The target is a bacterial Cys-tRNA(Pro)/Cys-tRNA(Cys) deacylase.

Target sequence: MAQGKTNAMRILDAKKVKYELMTYDNKDGKIDGVSVAQKINKDPKAVFKTLVAHGTSKQLFVFIIPVEEELDLKKAAKAAGEKKIEMIPVKDIQKHTGYIRGGCSPIGMKKQYPSFIATQASELGEIIVSGGKIGVQIEIATEDLIQVIQAKLEDICKD

Starting nanobody binder, numbered sequentially along its chain: QVQLVETGGGLVQPGGSLRLSCTASGFTFEYFAMHWVRQAPGKGLEWLSGIRATDSSSFYADSVKGRFTISRDNAKNTLYLQMNSLQPDDTAVYFCAKPGSRLRSRNSWYWGQGTQVTVSS

Predicted complex (target, then binder):
């Protein structure tokens, strides 16, 4: 399972950060977060999706939230120090991050963007994020993810 | 190494109050939700309360709602439990706990050594 390492995996390996790989069959086209959690036999509360948005300043920001939750754009703007936050178009994900939709890892993007993890992660010793390609997830200690991507924990999900 | 040290237990009469403290070290305290659990003599562990790291949202088991208050001071790396209206069935060893990660260590949870609370006439 080490063949076909993504940039996320290479960064974790270089930093000697432990992680576990989980793969799932994506042939049925079901790659939404809850379906992925079921396929890897993990609690959906531990599975996090990576969202990329821009602020009024035209800067990009990364938000990492549980797959069952939705980003609150006002809370996200407050966390980022922006007047407004807007999701980038799906077509633009690859050019900004180097990852494709459904395989966007918060680790190892083309540029380092200010990153925010939903505070629900503080309840978990490890969380699951994309491994950087469709069909691959990684489980990583919460503290290690925070340190690797220099993230802040914030209240950014809709109530 | 993660260390959690509970203090503030003791003997108290029914209806009395105690304030427990848990001093934390060996990890970044503000990254983690913290919890209080207890173990009465001959019983299993009972979860009592938890508090989130950043928004300090708190949660309580039904058995202690309205009587116990969890709080934290991130500057002092300290977790607190204010216990009011104590009754004899609150007698237990009280532990603070944090989530662990099997990826960083072999522990799913970290616990302190506990502090004894005894409620008796």
């Amino acid at each position: 399972m080490a063949q076909g390492k993504t940039n996320a995996m290479r960064i974790l390996d270089a930093k000697k950060v432990k992680y576990e790989l989980m793969t799932y069959d994506n042939k049925d086209g079901k790659i939404d977060g809850v379906s992925v959690a079921q396929k890897i036999n993990k609690d959906p509360k531990a599975v996090f999706k990576t969202l990329v948005a821009h602020g009024t300043s035209k800067q990009l920001f990364v938000f990492i939230i549980p797959v069952e939750e939705e980003l609150d754009l006002k809370k996200a703007a407050k966390a980022a120090g922006e007047k407004k936050i807007e999701m980038i178009p799906v077509k633009d994900i690859q050019k900004h991050t180097g990852y494709i939709r459904g395989g966007c890892s918060p680790i190892g993007m083309k540029k380092q963007y200010p990153s925010f993890i939903a505070t629900q992660a503080s309840e978990l010793g490890e969380i699951i994020v994309s491994g950087g390609k469709i069909g691959v997830q990684i489980e990583i200690a919460t503290e290690d993810l925070i340190q690797v991507i220099q993230a802040k924990l914030e209240d950014i999900c809709k109530d | 190494q993660v260390q959690l040290v509970e203090t503030g237990g003791g003997l108290v009469q029914p209806g009395g109050s105690l304030r427990l403290s848990c001093t934390a070290s060996g990890f970044t305290f503000e990254y983690f939700a913290m919890h209080w659990v207890r173990q009465a003599p001959g019983k299993g562990l009972e979860w009592l309360s938890g508090i989130r790291a950043t928004d300090s949202s708190s949660f309580y088991a039904d058995s202690v709602k309205g009587r116990f208050t969890i709080s934290r001071d991130n500057a002092k790396n300290t977790l607190y439990l204010q216990m009011n209206s104590l009754q004899p069935d609150d007698t237990a060893v009280y532990f603070c706990a944090k989530p662990g990660s099997r990826l960083r260590s072999r522990n799913s949870w970290y616990w302190g050594q506990g502090t004894q609370v005894t409620v008796s006439s």

All structures and outcomes here come from computed predictions of the interface, not from measurements.

The first variant combines Phe32Tyr + Ala33Thr + Asp55Leu + Ser101Leu in the binder, and computed binding goes down sharply. In the starting design, Phe32 rests against target Glu143, Ala33 forms a backbone-to-backbone hydrogen bond with target Ser122, and Ser101 hydrogen-bonds to target Glu126. Asp55 sits near a like charge, target Asp155. The variant cannot be placed reliably on the target, and the loss cannot be assigned to any one substitution.

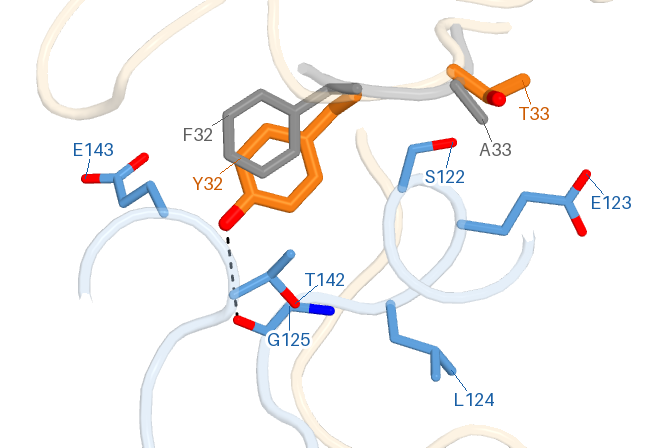
Phe32Tyr and Ala33Thr near target Ser122, Glu123 and Glu143, with old side chains in gray, new ones in orange and target residues in blue. Each close-up shows one of several predicted models, with close polar atoms joined by dashes; some don't hold up in repeat predictions, and the text doesn't count them.

With Arg52Tyr, in the binder's CDR2 loop, computed binding goes up. The arginine forms a salt bridge with target Glu123. Tyrosine holds the same glutamate through a hydrogen bond and also lies against target Thr119 and Gln120, so broader packing probably outweighs the lost charge pair. Elsewhere, the backbone of binder Ala53 gains a hydrogen bond to target Ser122, while binder Arg102 loses its salt bridge to target Glu126. This variant becomes the running best.

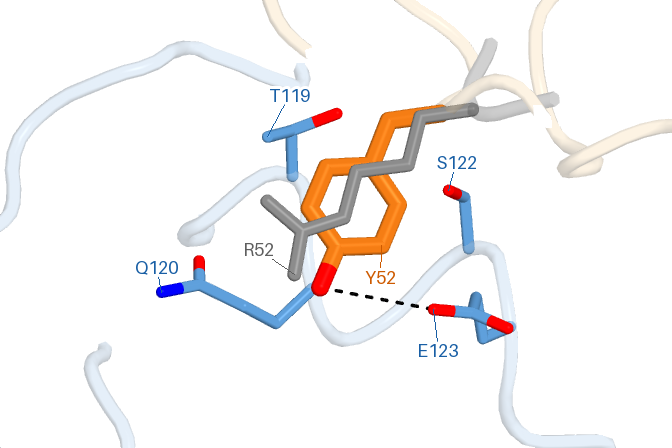
Arg52Tyr beside target Thr119, Gln120, Ser122 and Glu123.

Ser101Arg, in CDR3, sends computed binding far down. The serine nestles against target Gly125 and hydrogen-bonds to that residue's backbone and to target Glu126. Arginine might seem a natural partner for the glutamate, but the variant has no dependable binding geometry. A long side chain may simply not fit where the loop runs so close to the target's backbone.

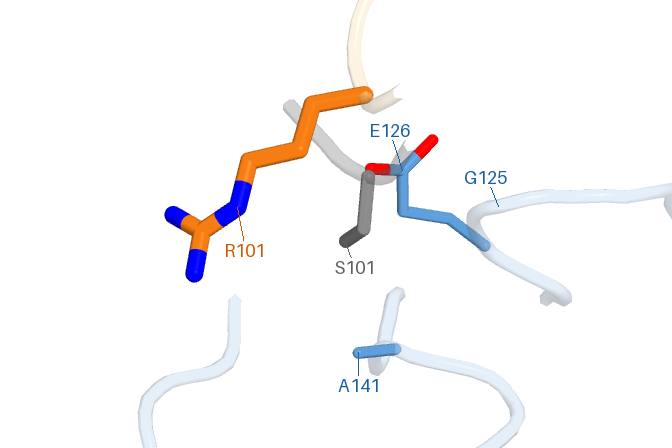
Ser101Arg laid onto the earlier design's pose, with target Gly125, Glu126 and Ala141.

For Ala33Leu + Tyr52Arg + Thr54Val + Asp55Ser, computed binding goes down. Restoring arginine brings back the salt bridge to target Glu123 but gives up the ring's packing on target Thr119 and Gln120. Val54 touches Thr119 but lacks the hydroxyl for threonine's hydrogen bond to it. Leu33 keeps the backbone bond to target Ser122, and position 55 has no lasting contact before or after. The losses at 52 and 54 are plausible contributors, though this variant cannot separate them.

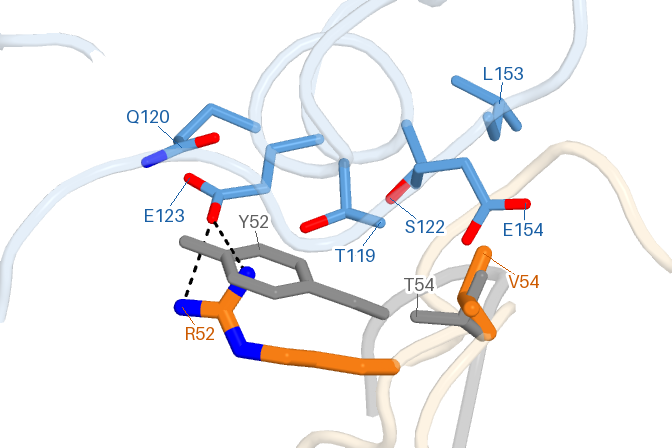
Thr54Val and Tyr52Arg with target Thr119, Gln120, Glu123 and Leu153.

Phe32Lys changes CDR1, and computed binding goes down steeply. The phenylalanine ring lies against target Glu143, whereas the lysine variant finds no convincing position on the target. Glutamate has a nonpolar stretch as well as a charged tip, and this spot seems to value the ring's packing, or its support of the loop, over an opposite charge.

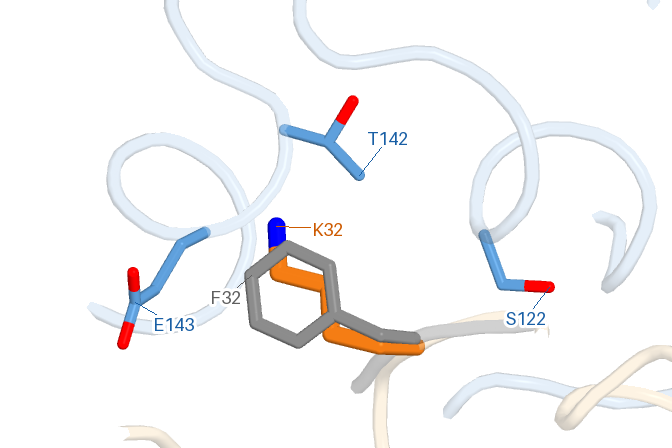
Phe32Lys overlaid on the earlier design's pose, near target Ser122, Thr142 and Glu143.

With Leu103Gln in CDR3, computed binding goes down by a wide margin. Leucine sits against the target's strand residues Glu20, Glu126, Glu139 and Ile140, and its backbone hydrogen-bonds to Glu126. The glutamine variant's placement is too uncertain to read contacts from. Despite the surrounding acids, the site probably offers a greasy surface, made of Ile140 and the glutamates' carbon chains, that suits an amide poorly.

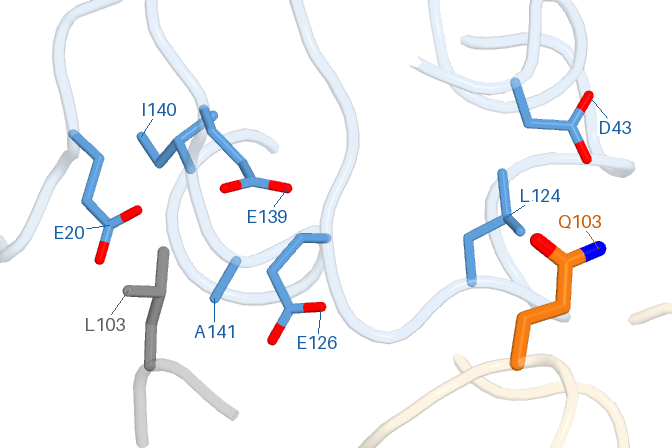
Leu103Gln laid onto the earlier design's pose, among target Glu20, Glu126, Glu139 and Ile140.

Next is Asp55Asn in CDR2, and computed binding goes up. Neither residue makes a persistent contact with the target, and binder Tyr52 loses its hydrogen bond to target Glu123, so the contacts do not explain the gain. Removing a negative charge may ease repulsion from this acidic surface, where target Asp155 lies near position 55 in the starting design. The running best now carries Tyr52 and Asn55.

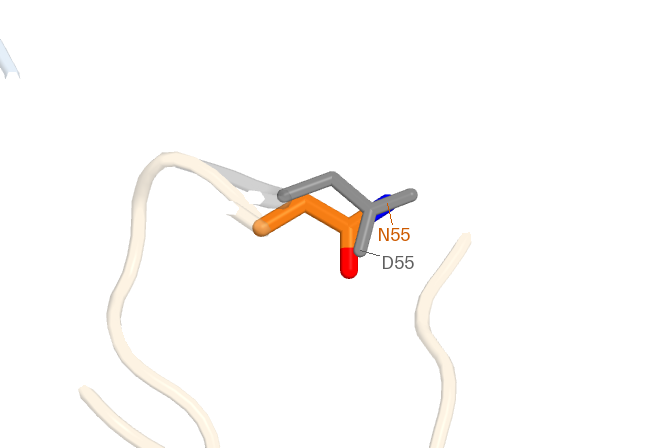
Asp55Asn, with no target residue close enough to be drawn.

When Thr54Val is tried alone, computed binding goes down. This CDR2 threonine hydrogen-bonds to target Thr119 through both side chain and backbone, and touches target Thr119 and Leu153. Valine retains only the Leu153 contact, although binder Tyr52 regains its bond to target Glu123. Because valine has nearly the same shape as threonine, the missing hydroxyl is the likely cause.

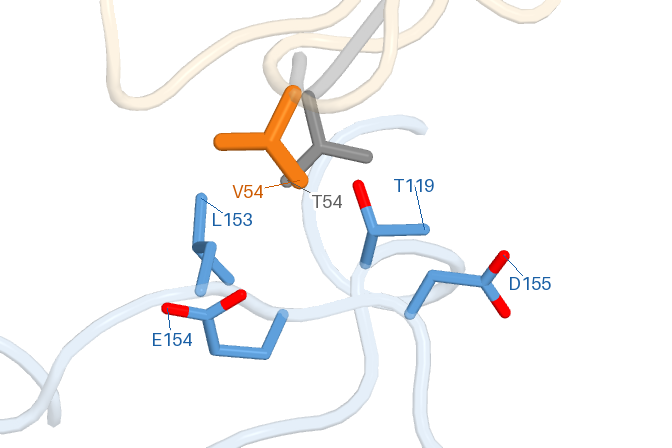
Thr54Val beside target Thr119, Leu153, Glu154 and Asp155.

Tyr52Asn + Ser56Asn + Ser101Arg + Leu103Lys takes computed binding a long way down. The binder shifts on the target, and Asn52 only grazes target Glu123 where tyrosine packs broadly. Position 56 loses its contact with target Asp155, and Lys103 keeps none of leucine's packing on target Glu20, Glu139 and Ile140. Arg101 does form a salt bridge with target Glu126, but that apparently cannot offset so much lost packing.

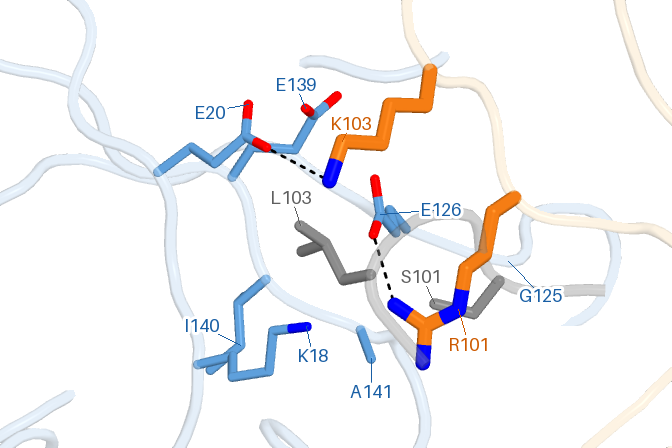
Ser101Arg and Leu103Lys near target Glu20, Gly125, Glu126, Glu139 and Ile140.

With Tyr31Leu + Ala33Ser + Arg102Phe + Arg104Ala, computed binding goes down heavily. In the running best, Tyr31 lies along a target helix at Glu143, Ile146 and Gln147, and Ala33 fits against target Ser122 and Glu123. Arg102 forms salt bridges with target Glu20 and Glu139, as Arg104 does with target Glu143 and Asp144. No trustworthy complex emerges for the variant. Removing both arginines is probably costly on an acidic surface, but the CDR1 substitutions may also contribute.

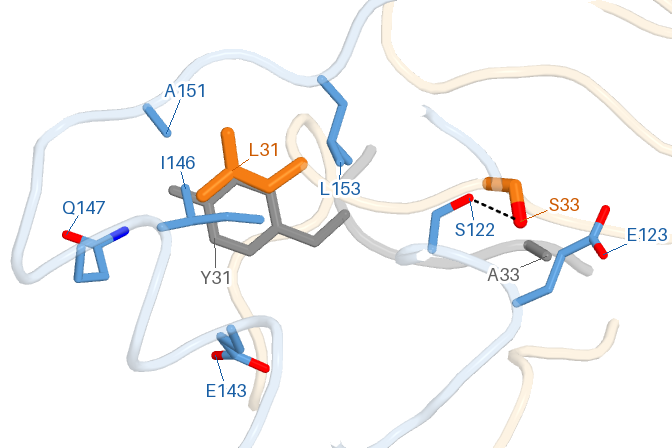
Tyr31Leu and Ala33Ser with target Ser122, Glu123, Glu143, Ile146 and Gln147.

Ala33Leu by itself drives computed binding sharply down. Leucine preserves alanine's backbone bond to target Ser122 and its packing on Ser122 and Glu123, but neighboring CDR2 suffers. Binder Ala53 and Thr54 lose hydrogen bonds to target Ser122 and Thr119, respectively, and binder Tyr52 leaves target Gln120 while regaining its bond to Glu123. The extra bulk seems to nudge that loop out of place. The earlier combination containing Leu33 falls less far, so the cost may depend on the surrounding residues.

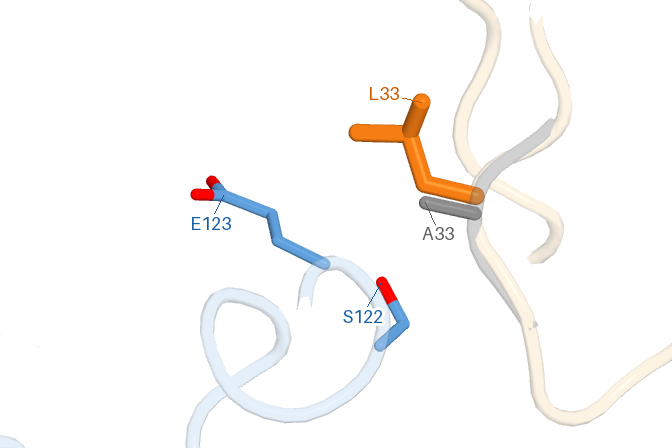
Ala33Leu next to target Ser122 and Glu123.

Arg106Lys leaves computed binding about level. Neither side chain at this CDR3 position stays in contact with the target, and the positive charge is conserved, which fits the lack of effect. The running best keeps Arg106.

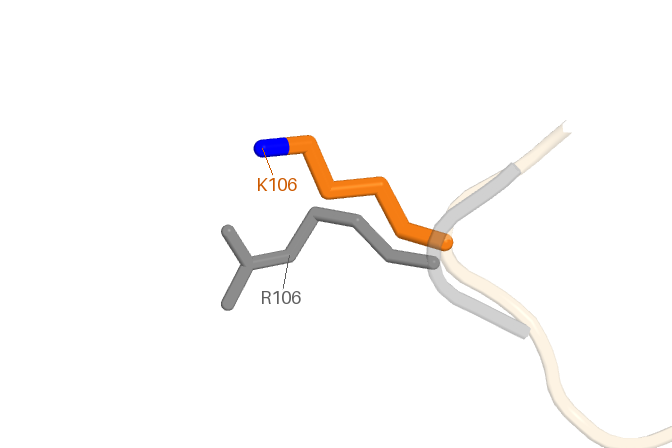
Arg106Lys, with no target residue within drawing distance.

In the variant Tyr52Gly + Pro99Met + Gly100Val + Leu103Ile, computed binding goes down greatly. Beforehand, Tyr52 and Pro99 both press against target Glu123, Gly100 skims target Gly125 and Glu126, and Leu103 covers the patch around target Ile140. Afterward, the binder has no well-defined placement. Losing the ring, reshaping CDR3 by replacing its proline and glycine, and moving the branch point at 103 could each play a part.

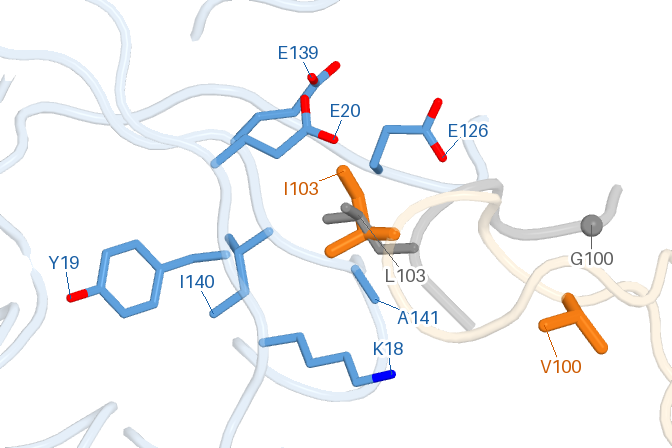
Leu103Ile and Gly100Val near target Glu20, Glu126, Glu139 and Ile140.

After the single substitution Arg104Ser, computed binding goes far down. Arginine reaches across target Ala141 to form salt bridges with target Glu143 and Asp144, while serine only brushes Ala141 and Glu143. Reach and charge disappear together here, so either could account for the drop.

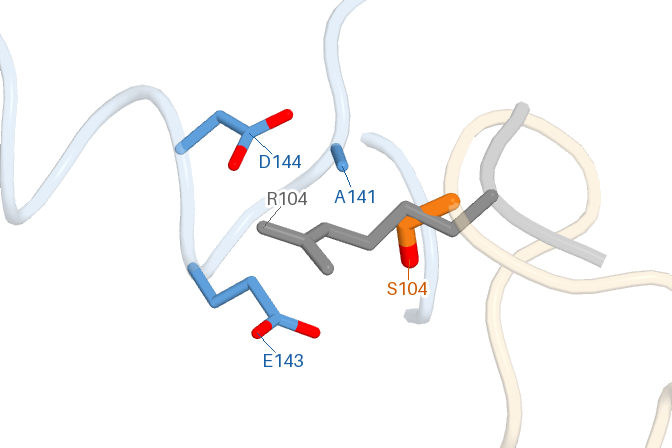
Arg104Ser beside target Ala141, Glu143 and Asp144.

With Ala53Pro + Arg104Tyr + Arg106Lys + Ser108Pro, computed binding goes up. Tyr104 gives up arginine's salt bridges but lies against target Lys18, Ala141 and Asp144 and hydrogen-bonds to Asp144. Set beside the serine result, this suggests that position 104 needs size and a polar tip more than a charge. Pro53 packs against target Ser122 in place of alanine's backbone hydrogen bond. Elsewhere, binder Tyr52 recovers its bond to target Glu123, and binder Leu103 loses touch with target Glu139.

Binder positions 106 and 108 make no regular target contact before or after, though the new prolines might stiffen their loops. No single substitution can take the credit, and all four enter the running best.

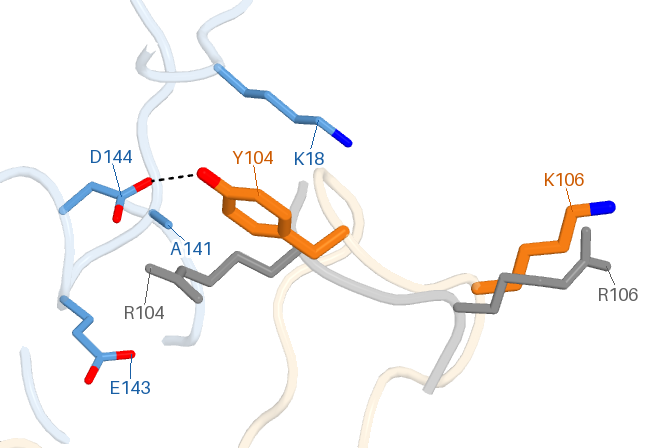
Arg104Tyr and Arg106Lys, with target Lys18, Ala141, Glu143 and Asp144.

That variant is the best overall, differing from the start by Arg52Tyr + Ala53Pro + Asp55Asn + Arg104Tyr + Arg106Lys + Ser108Pro. Its computed binding is far above the starting design's, and its interface is predicted with moderate confidence.

Final sequence: QVQLVETGGGLVQPGGSLRLSCTASGFTFEYFAMHWVRQAPGKGLEWLSGIYPTNSSSFYADSVKGRFTISRDNAKNTLYLQMNSLQPDDTAVYFCAKPGSRLYSKNPWYWGQGTQVTVSS

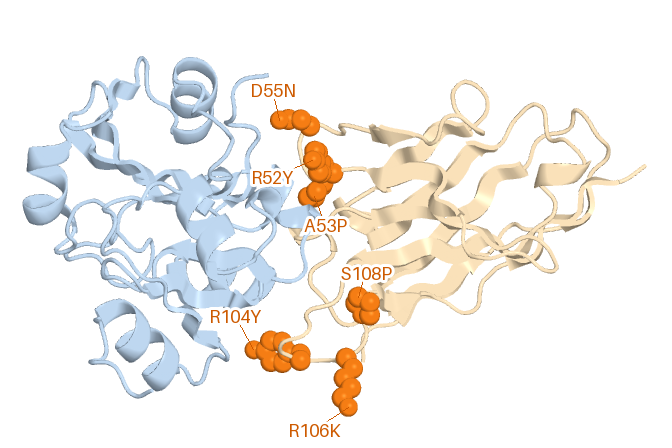
The whole final complex, with the target in pale blue, the binder in pale orange and side chains that differ from the start as orange spheres.

On this acidic face of the target, the predictions favor close packing backed by well-placed hydrogen bonds. In the binder's CDR1, that means aromatic rings at 31 and 32 against the helix bearing target Glu143, and a small alanine at 33, whose backbone pairs with target Ser122. In CDR2, they favor tyrosine at 52 across target Thr119, Gln120 and Glu123, threonine's hydroxyl at 54, and neutral asparagine over aspartate at 55.

In CDR3, the favored pattern is a small serine at 101 by target Gly125 and Glu126, leucine at 103 on target Ile140, and a large side chain at 104 that can bond to target Asp144. Binder Arg102 pairs with target Glu20 and Glu139, although it is never tested alone. The predictions argue against adding bulk at 33 or 101, making 103 polar, or shortening 104. They also discourage adding positive charge merely because a target glutamate is nearby: at binder positions 32, 52 and 101, a neutral residue that fits gives better computed binding than the lysine or arginine tried there.